The target is Rpo4, a subunit of the archaeal RNA polymerase, here from Thermosphaera aggregans. The binder is a nanobody, a single antibody domain that meets its target mainly through three loops, CDR1, CDR2 and CDR3. Both chains are numbered sequentially from their first residue.

Target sequence: MSEIPLLEEKPLTNPEALNELKKVIDRLQAQGAPIPLLLTRTYDYLKRFSKIPYERVGEVKEFLRSKGLREESIIMIVNICPKTVDELRPLLELEDKTLETSVAEEISNFMSQYCVEKTGK

Starting design: QVQLVESGGGLVQAGGSLRLSCAASGSIFSASNVGWYRQAPGKQRELVAAISSKGITSYADSVKGRFTISRDNAKNTVYLQMNSLKPGDTAVYYCNLYLYTDDDYDDYWGQGTQVTVSS

In its modelled pose, the starting nanobody sits on a surface built from target helices (around Arg56, Glu59, Lys67, Glu106, Asn109, Phe110 and Gln113) and loops (around Lys51, Pro53 and Val116 to Thr119). CDR1 and CDR2 gather around target Gln113: binder Asn33 hydrogen-bonds to its backbone, Ala50 and Ser58 pack against it, and Ser52 and Ile56 reach it through their own backbones. In CDR3, binder Tyr100 lies over target Pro53, Arg56 and Val116, while Asn96 and Asp107 also engage Arg56. Framework residues Asp61 and Lys64 form salt bridges with target Lys67 and Glu106.

Everything here, structures and outcomes alike, comes from computation; no effect described has been checked at the bench. Each round changes the incumbent, the best design so far, and an edit is carried forward only if the incumbent is replaced.

If you have time, could you check for me whether p.Tyr98Glu with p.Tyr100Gln gives the target a stronger partner than the incumbent?

Result: No, a much weaker one is predicted, and the incumbent stays. Tyr98 touches target Arg56, Gln113 and Tyr114 only lightly, but Tyr100 packs on Pro53, Arg56 and Val116, hydrogen-bonds to Arg56 and pairs backbone to backbone with Glu117. With both edits the model finds no placement it trusts, so there are no new contacts to read. Losing the aromatic ring at 98 may be part of the cost, though the pair cannot be separated.

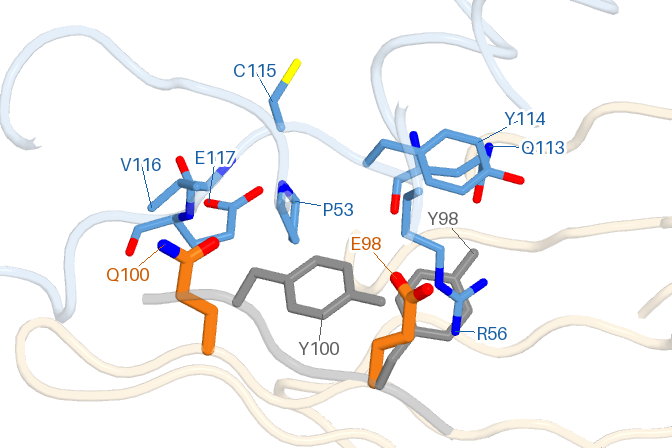
Close-up of p.Tyr98Glu and p.Tyr100Gln, laid onto the earlier design's pose, with the old side chains gray, the new ones orange and target residues including Pro53, Arg56, Tyr114 and Glu117 blue. In every panel, a dashed line is a polar contact in that particular model; the description keeps to bonds found in a majority of the models.

I'd welcome your opinion on whether p.Tyr98Arg with p.Tyr100Arg pushes the affinity of the binder up or down.

Result: Down, and steeply, by prediction; the incumbent stays. The same two tyrosines are replaced, this time by long, positively charged side chains. Again the model offers no reliable pose. Arginine is no more aromatic than glutamate, so a missing ring at 98 remains a plausible reason, not a proven one.

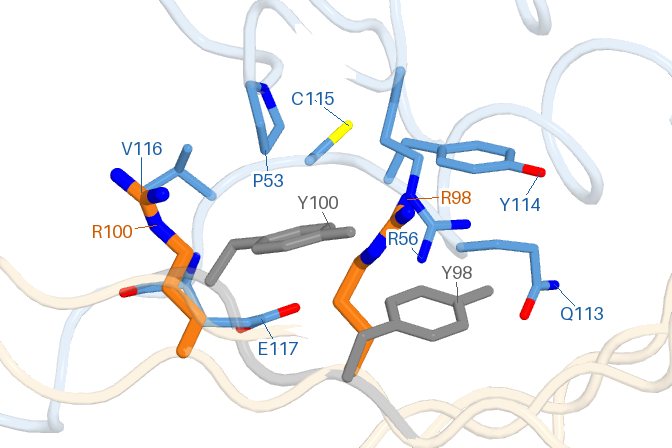
Close-up of p.Tyr98Arg and p.Tyr100Arg, laid onto the earlier design's pose, near target Pro53, Arg56, Gln113 and Val116.

Gain, loss or no change from p.Asn33Ser with p.Thr101Pro?

Result: Loss, a large one in the prediction, so neither edit is kept. Asn33, in CDR1, packs on target Gln113 and hydrogen-bonds to its backbone; Thr101, in CDR3, packs on target Thr119. The edited binder has no dependable modelled position. Serine is shorter than asparagine and may fall short of Gln113, but proline could equally be responsible.

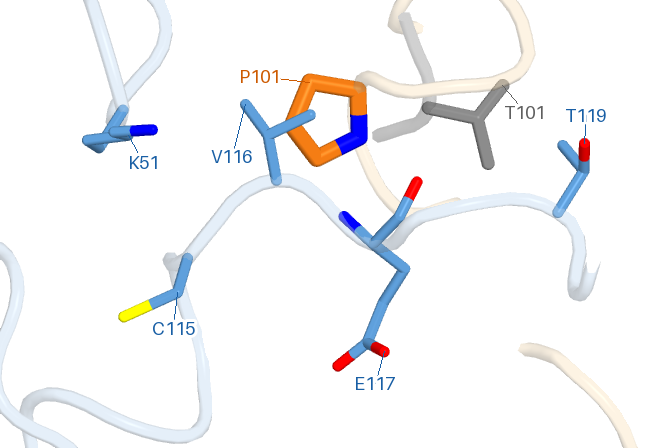
Close-up of p.Thr101Pro, laid onto the earlier design's pose, near target Lys51, Val116, Glu117 and Thr119.

Real talk, is p.Ser52Asn with p.Asp102Glu bad news for binding?

Result: No, good news: binding is predicted to rise plainly, and both edits are carried forward. In CDR2, Ser52 offers only a backbone hydrogen bond to target Gln113; Asn52 keeps it and adds hydrogen bonds to the side chain and backbone of Ser112. In CDR3, Asp102 makes only slight contact, whereas Glu102 pairs backbone to backbone with Glu117 and forms a salt bridge with Lys118. Greater reach may help, since glutamate carries aspartate's charge on a longer side chain. How much each edit contributes is unknown.

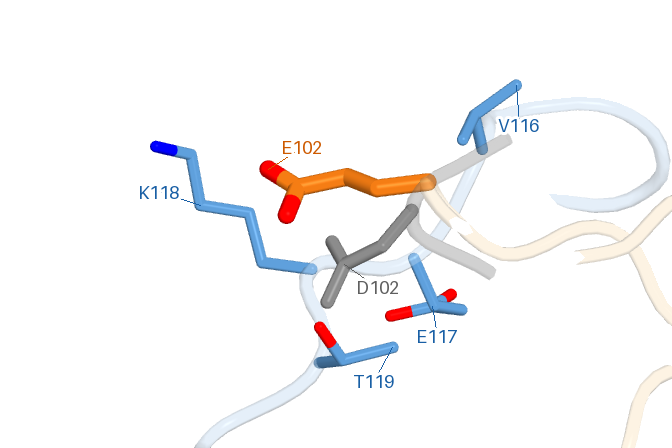
Close-up of p.Asp102Glu, with target Val116, Glu117, Lys118 and Thr119.

Would ordering p.Ser58His with p.Asn96Arg give me a better binder than I have now?

Result: No, a far worse binder is expected, and the incumbent stays. Ser58, in CDR2, packs on target Gln113, and Asn96, in CDR3, hydrogen-bonds to target Arg56. Once both change, the model loses confidence in where the binder sits. Arg96 would bring a positive charge towards the positive Arg56, a likely source of repulsion, but the bulkier His58 may share the blame.

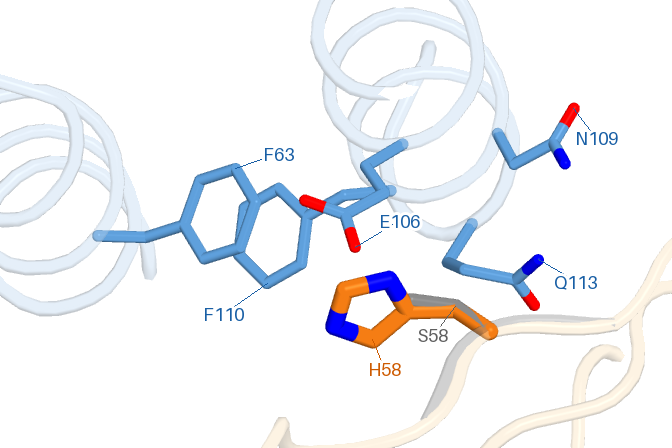
Close-up of p.Ser58His, laid onto the earlier design's pose, near target Glu106, Asn109, Phe110 and Gln113.

Weaker or stronger: the binder with p.Asn52Thr and p.Thr101Ile?

Result: Weaker, plainly so in the prediction; the incumbent stays. Thr52 packs on target Ser112 and Gln113 and keeps the backbone hydrogen bond to Gln113, but loses Asn52's hydrogen bonds to Ser112. Ile101 still packs on Thr119. Trading a polar side chain for a greasy one beside Thr119 may carry a cost, but these contacts do not show which edit matters more.

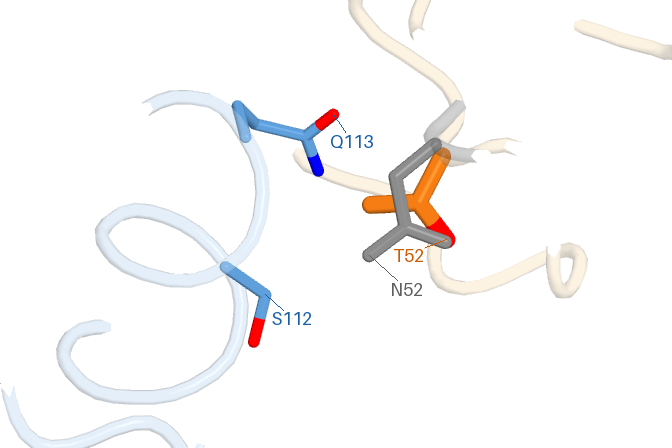
Close-up of p.Asn52Thr, with target Ser112 and Gln113.

If you have time, could you check for me whether p.Ile56Tyr with p.Tyr105Asn gives the target a stronger partner than the incumbent?

Result: No, a much weaker one, according to the prediction, and both edits are dropped. Tyr56 still packs on target Asn109 but loses Ile56's backbone hydrogen bond to Gln113, and neighboring Ala50 and Asn52 lose contacts with Gln113 too. In CDR3, Asn105 has no lasting contact where Tyr105 packed on Pro53 and Val116. New contacts from Tyr98 to Gln113 and Tyr100 to Tyr114 do not rescue the design. The larger Tyr56 may disturb the fit of CDR2, though the loss at 105 could matter as much.

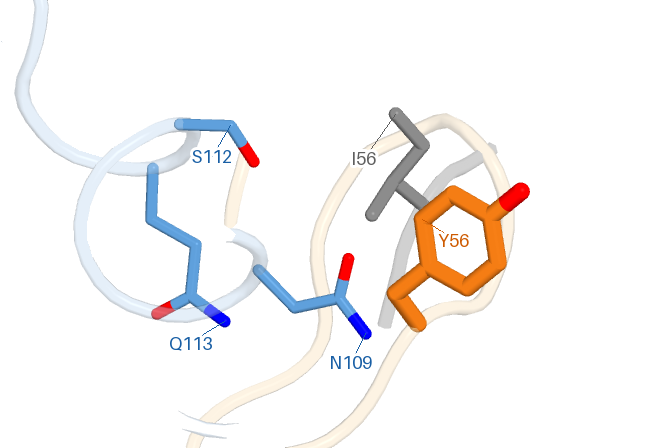
Close-up of p.Ile56Tyr, with target Asn109, Ser112 and Gln113.

I'd welcome your opinion on whether p.Tyr100Lys with p.Thr101His pushes the affinity of the binder up or down.

Result: Neither direction, it seems, from the prediction; the incumbent stays. Lys100 gives up Tyr100's contacts with target Arg56 and its backbone pairing with Glu117, yet still packs on Pro53 and Val116 and adds Lys51. His101 loses the Thr119 contact, and Glu102 loses its backbone pairing with Glu117, while Tyr105 gains a hydrogen bond to Glu55. Lysine's long side chain may preserve enough packing to balance the losses.

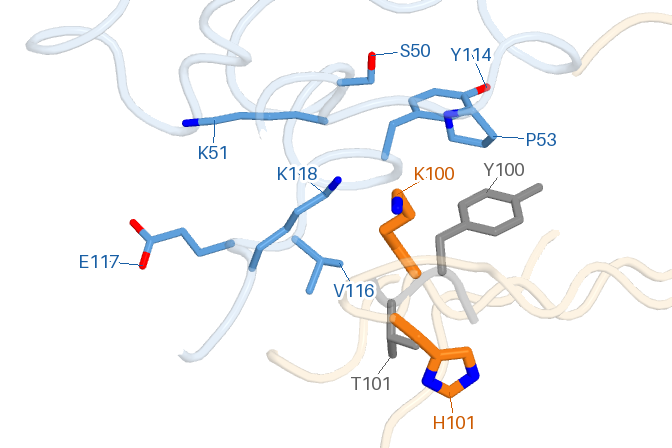
Close-up of p.Tyr100Lys and p.Thr101His, with target Lys51, Pro53, Val116 and Glu117.

Gain, loss or no change from p.Tyr98Phe with p.Thr101Ser?

Result: No change to speak of is predicted, and the incumbent stays. In the incumbent, Tyr98 packs on target Tyr114 and hydrogen-bonds to the backbone of Gln113. Phe98 has no hydroxyl and loses that bond, but packs on both Arg56 and Tyr114. Ser101 swaps packing on Thr119 for a light touch on Val116, and Tyr105 gains packing on Glu55. Keeping an aromatic ring at 98 may be what preserves the fit.

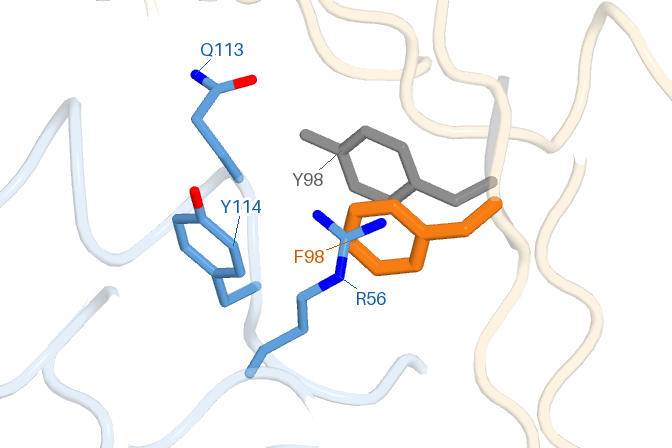
Close-up of p.Tyr98Phe, with target Arg56, Gln113 and Tyr114.

Real talk, is p.Asn52Thr with p.Glu102Gln bad news for binding?

Result: No, it's neutral news by prediction, and the incumbent stays. Thr52 again loses the hydrogen bonds to target Ser112 while keeping the backbone one to Gln113. Gln102 keeps the backbone pairing with Glu117 but, being uncharged, loses the salt bridge with Lys118. Neither loss looks decisive here. Because Thr52 is tolerated in this pairing, suspicion for the earlier loss with Ile101 shifts towards the isoleucine, without settling it.

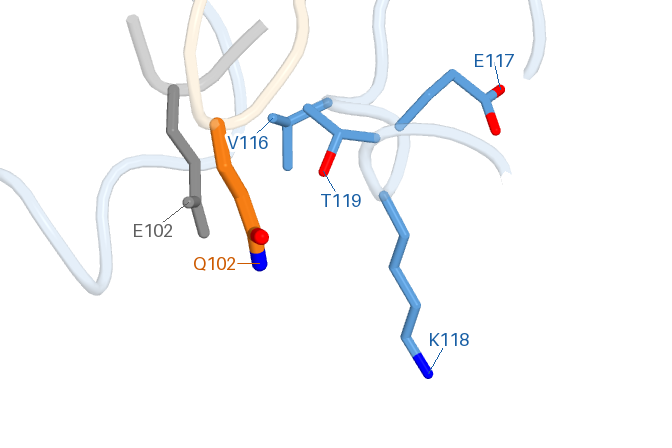
Close-up of p.Glu102Gln, with target Val116, Glu117, Lys118 and Thr119.

Would ordering p.Ala50Tyr with p.Tyr100Trp give me a better binder than I have now?

Result: No, a far worse binder is predicted, and the incumbent stays. Ala50 is a small CDR2 residue packed on target Gln113, and Tyr100 has its broad CDR3 contacts. The edited pair yields no pose worth interpreting. Tyr50 is much larger than alanine and may not fit against Gln113; Trp100 keeps an aromatic side chain but is bulkier, and its share is unclear.

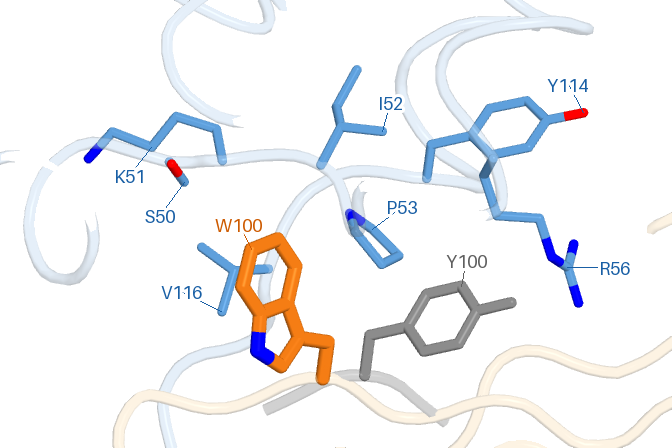
Close-up of p.Tyr100Trp, with target Lys51, Pro53, Arg56, Tyr114 and Val116.

Weaker or stronger: the binder with p.Ser58Asn and p.Thr101Ile?

Result: Weaker, by a plain margin in the prediction, so the incumbent stays. Asn58 moves its packing from target Gln113 to Phe110. Ile101 only grazes Val116, Glu117 and Thr119, although Glu102 gains hydrogen bonds to Thr119. Ile101 is now in two losing pairs, which fits the idea that a greasy side chain suits this spot poorly, but Asn58 may contribute.

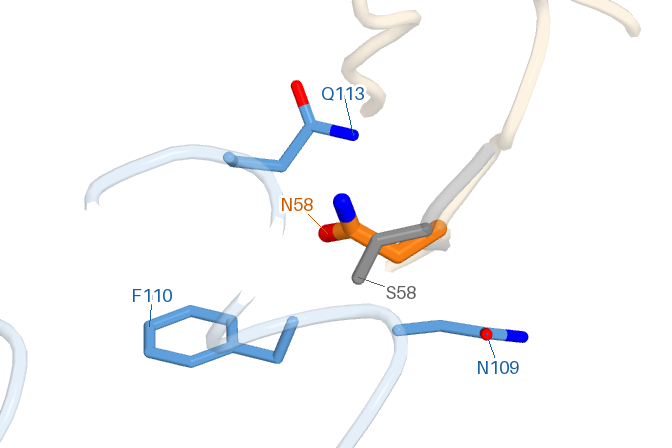
Close-up of p.Ser58Asn, with target Asn109, Phe110 and Gln113.

If you have time, could you check for me whether p.Ile56Met with p.Tyr98Val gives the target a stronger partner than the incumbent?

Result: No, a much weaker one is expected, and the incumbent stays. Ile56 packs on target Asn109 and reaches Gln113 through its backbone; Tyr98 packs on Tyr114 and hydrogen-bonds to the backbone of Gln113. The model cannot place the edited binder with confidence. Val98 is smaller and has no aromatic ring, a plausible reason for the loss, though Met56 cannot be cleared.

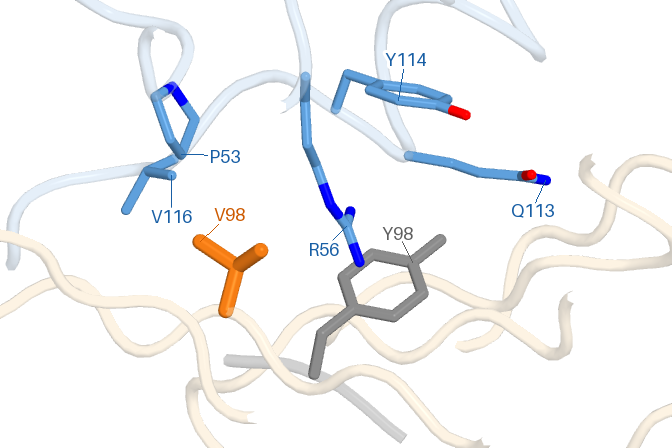
Close-up of p.Tyr98Val, with target Pro53, Arg56, Gln113, Tyr114 and Val116.

I'd welcome your opinion on whether p.Ala50His with p.Asn52His pushes the affinity of the binder up or down.

Result: Down, and by a lot, the prediction says; the incumbent stays. Both residues are in CDR2, Ala50 against target Gln113 and Asn52 bonded to Ser112 and Gln113. No trustworthy pose emerges with two histidines. Extra bulk at 50 is a reasonable suspect, as it was with tyrosine, but His52 changes at the same time.

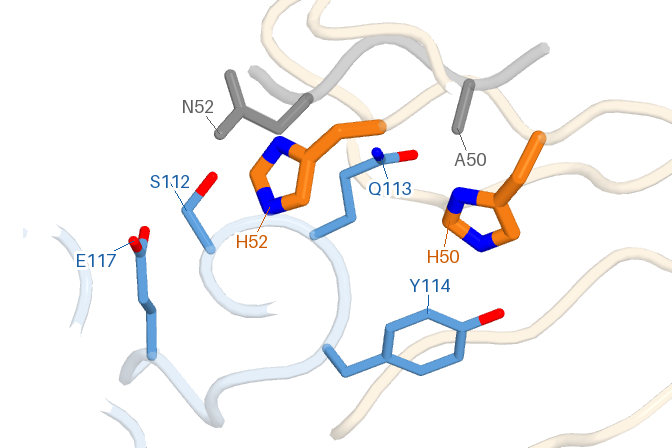
Close-up of p.Ala50His and p.Asn52His, with target Ser112, Gln113, Tyr114 and Glu117.

Gain, loss or no change from p.Asn52Thr with p.Glu102Lys?

Result: Loss, a large one by prediction, and the incumbent stays. Glu102 has its salt bridge with target Lys118 and its backbone pairing with Glu117; the edited binder has no firm pose in which to look for replacements. Thr52 was predicted to be neutral alongside Gln102, so Lys102 is the stronger suspect. It would set a positive charge near the positive Lys118, where repulsion is likely.

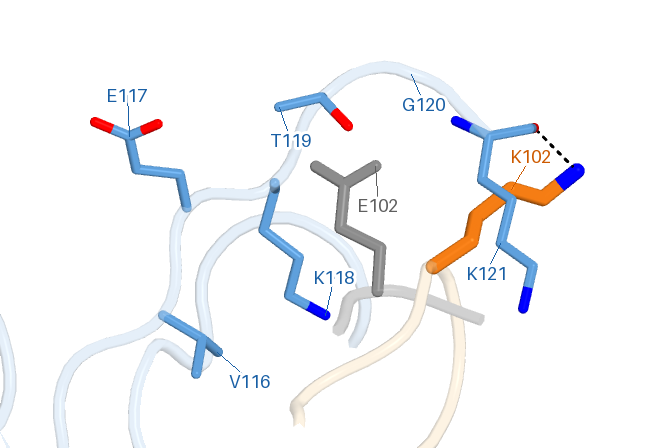
Close-up of p.Glu102Lys, with target Val116, Glu117, Lys118 and Lys121.

Real talk, is p.Lys54Asp with p.Leu99Arg bad news for binding?

Result: No, good news: a plain rise in binding is predicted, and both edits join the incumbent. The contacts explain little of it. Lys54, in CDR2, lies close to target Lys83, and Asp54 removes that like charge without making a steady contact of its own. Position 99, in CDR3, has no steady target contact before or after. Relief of repulsion at 54 is possible, but Arg99's role is unexplained.

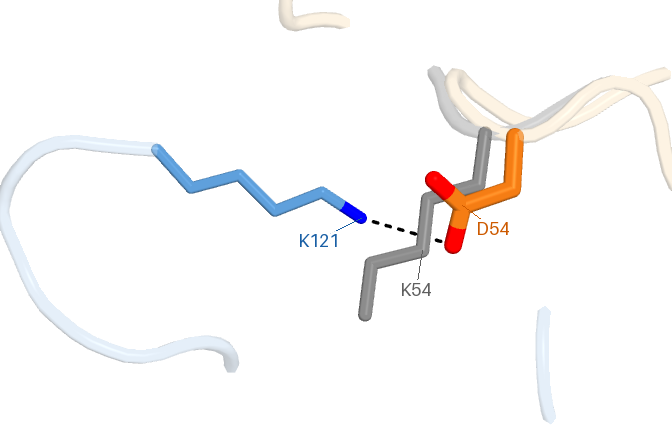
Close-up of p.Lys54Asp, with target Lys121.

Would ordering p.Thr101Gly with p.Glu102Leu give me a better binder than I have now?

Result: No, a far worse binder is predicted, and neither edit is kept. Leu102 still packs on target Lys118 but loses both the salt bridge and the backbone pairing with Glu117. Gly101 keeps only a faint touch on Val116. Asn33, Tyr98 and Asp103 also lose contacts, with Gln113, Tyr114 and Thr119 respectively. An uncharged, greasy side chain at 102 suits this polar, charged edge poorly, which may explain part of the loss; Gly101 may add to it.

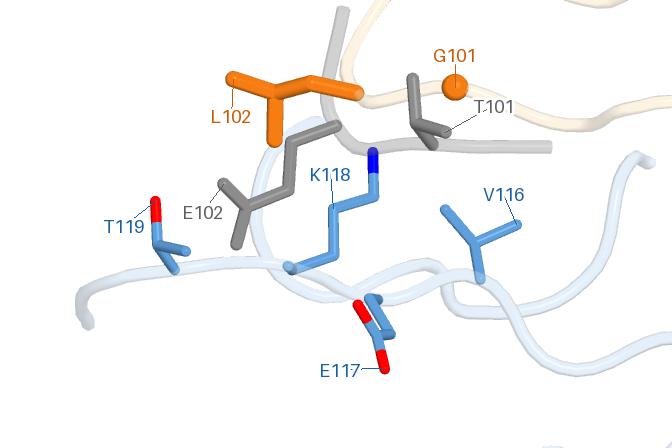
Close-up of p.Glu102Leu and p.Thr101Gly, with target Val116, Glu117, Lys118 and Thr119.

The overall best is therefore the starting design with p.Ser52Asn, p.Lys54Asp, p.Leu99Arg and p.Asp102Glu, predicted to bind far better than the start.

Final design: QVQLVESGGGLVQAGGSLRLSCAASGSIFSASNVGWYRQAPGKQRELVAAINSDGITSYADSVKGRFTISRDNAKNTVYLQMNSLKPGDTAVYYCNLYRYTEDDYDDYWGQGTQVTVSS

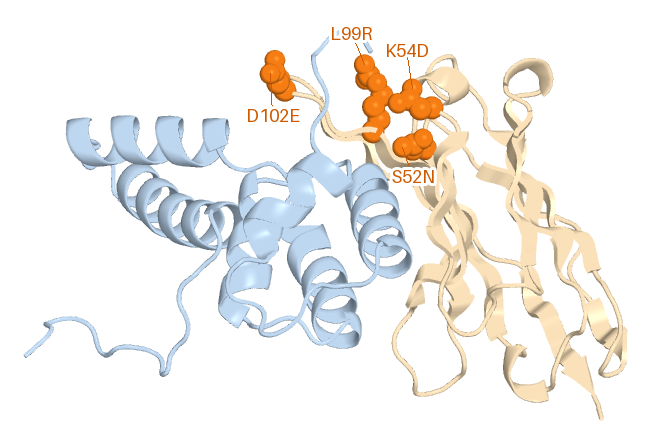
The whole final complex, with the target pale blue, the binder pale orange and the side chains that differ from the start shown as orange spheres.

What does this target want from a binder? The predictions favor a snug, partly polar CDR2 around target Gln113 and Ser112. Small Ala50 fits there, while both larger replacements appear in badly losing pairs. Asn52 adds polar contacts, though threonine can be tolerated. Ile56 and Ser58 are best left alone on present evidence, as is Asn33 in CDR1; their replacements appear only in losing pairs.

In CDR3, position 98 favors an aromatic side chain: phenylalanine holds level, while glutamate, arginine and valine all appear in large losses. Tyr100 makes broad contacts around Pro53 and Val116, but lysine's neutral result shows that its ring is not strictly required. Asn96 suits the neighborhood of Arg56, where added positive charge is a risk. Position 101 accepts serine or histidine, but isoleucine, proline and glycine each accompany losses. At 102, glutamate matches Lys118, glutamine is tolerated, and lysine or leucine is best avoided. Asp54 and Arg99 are worth keeping together, since their separate effects are unknown. Most edits were tried in pairs, so these preferences are leads to test, not settled rules.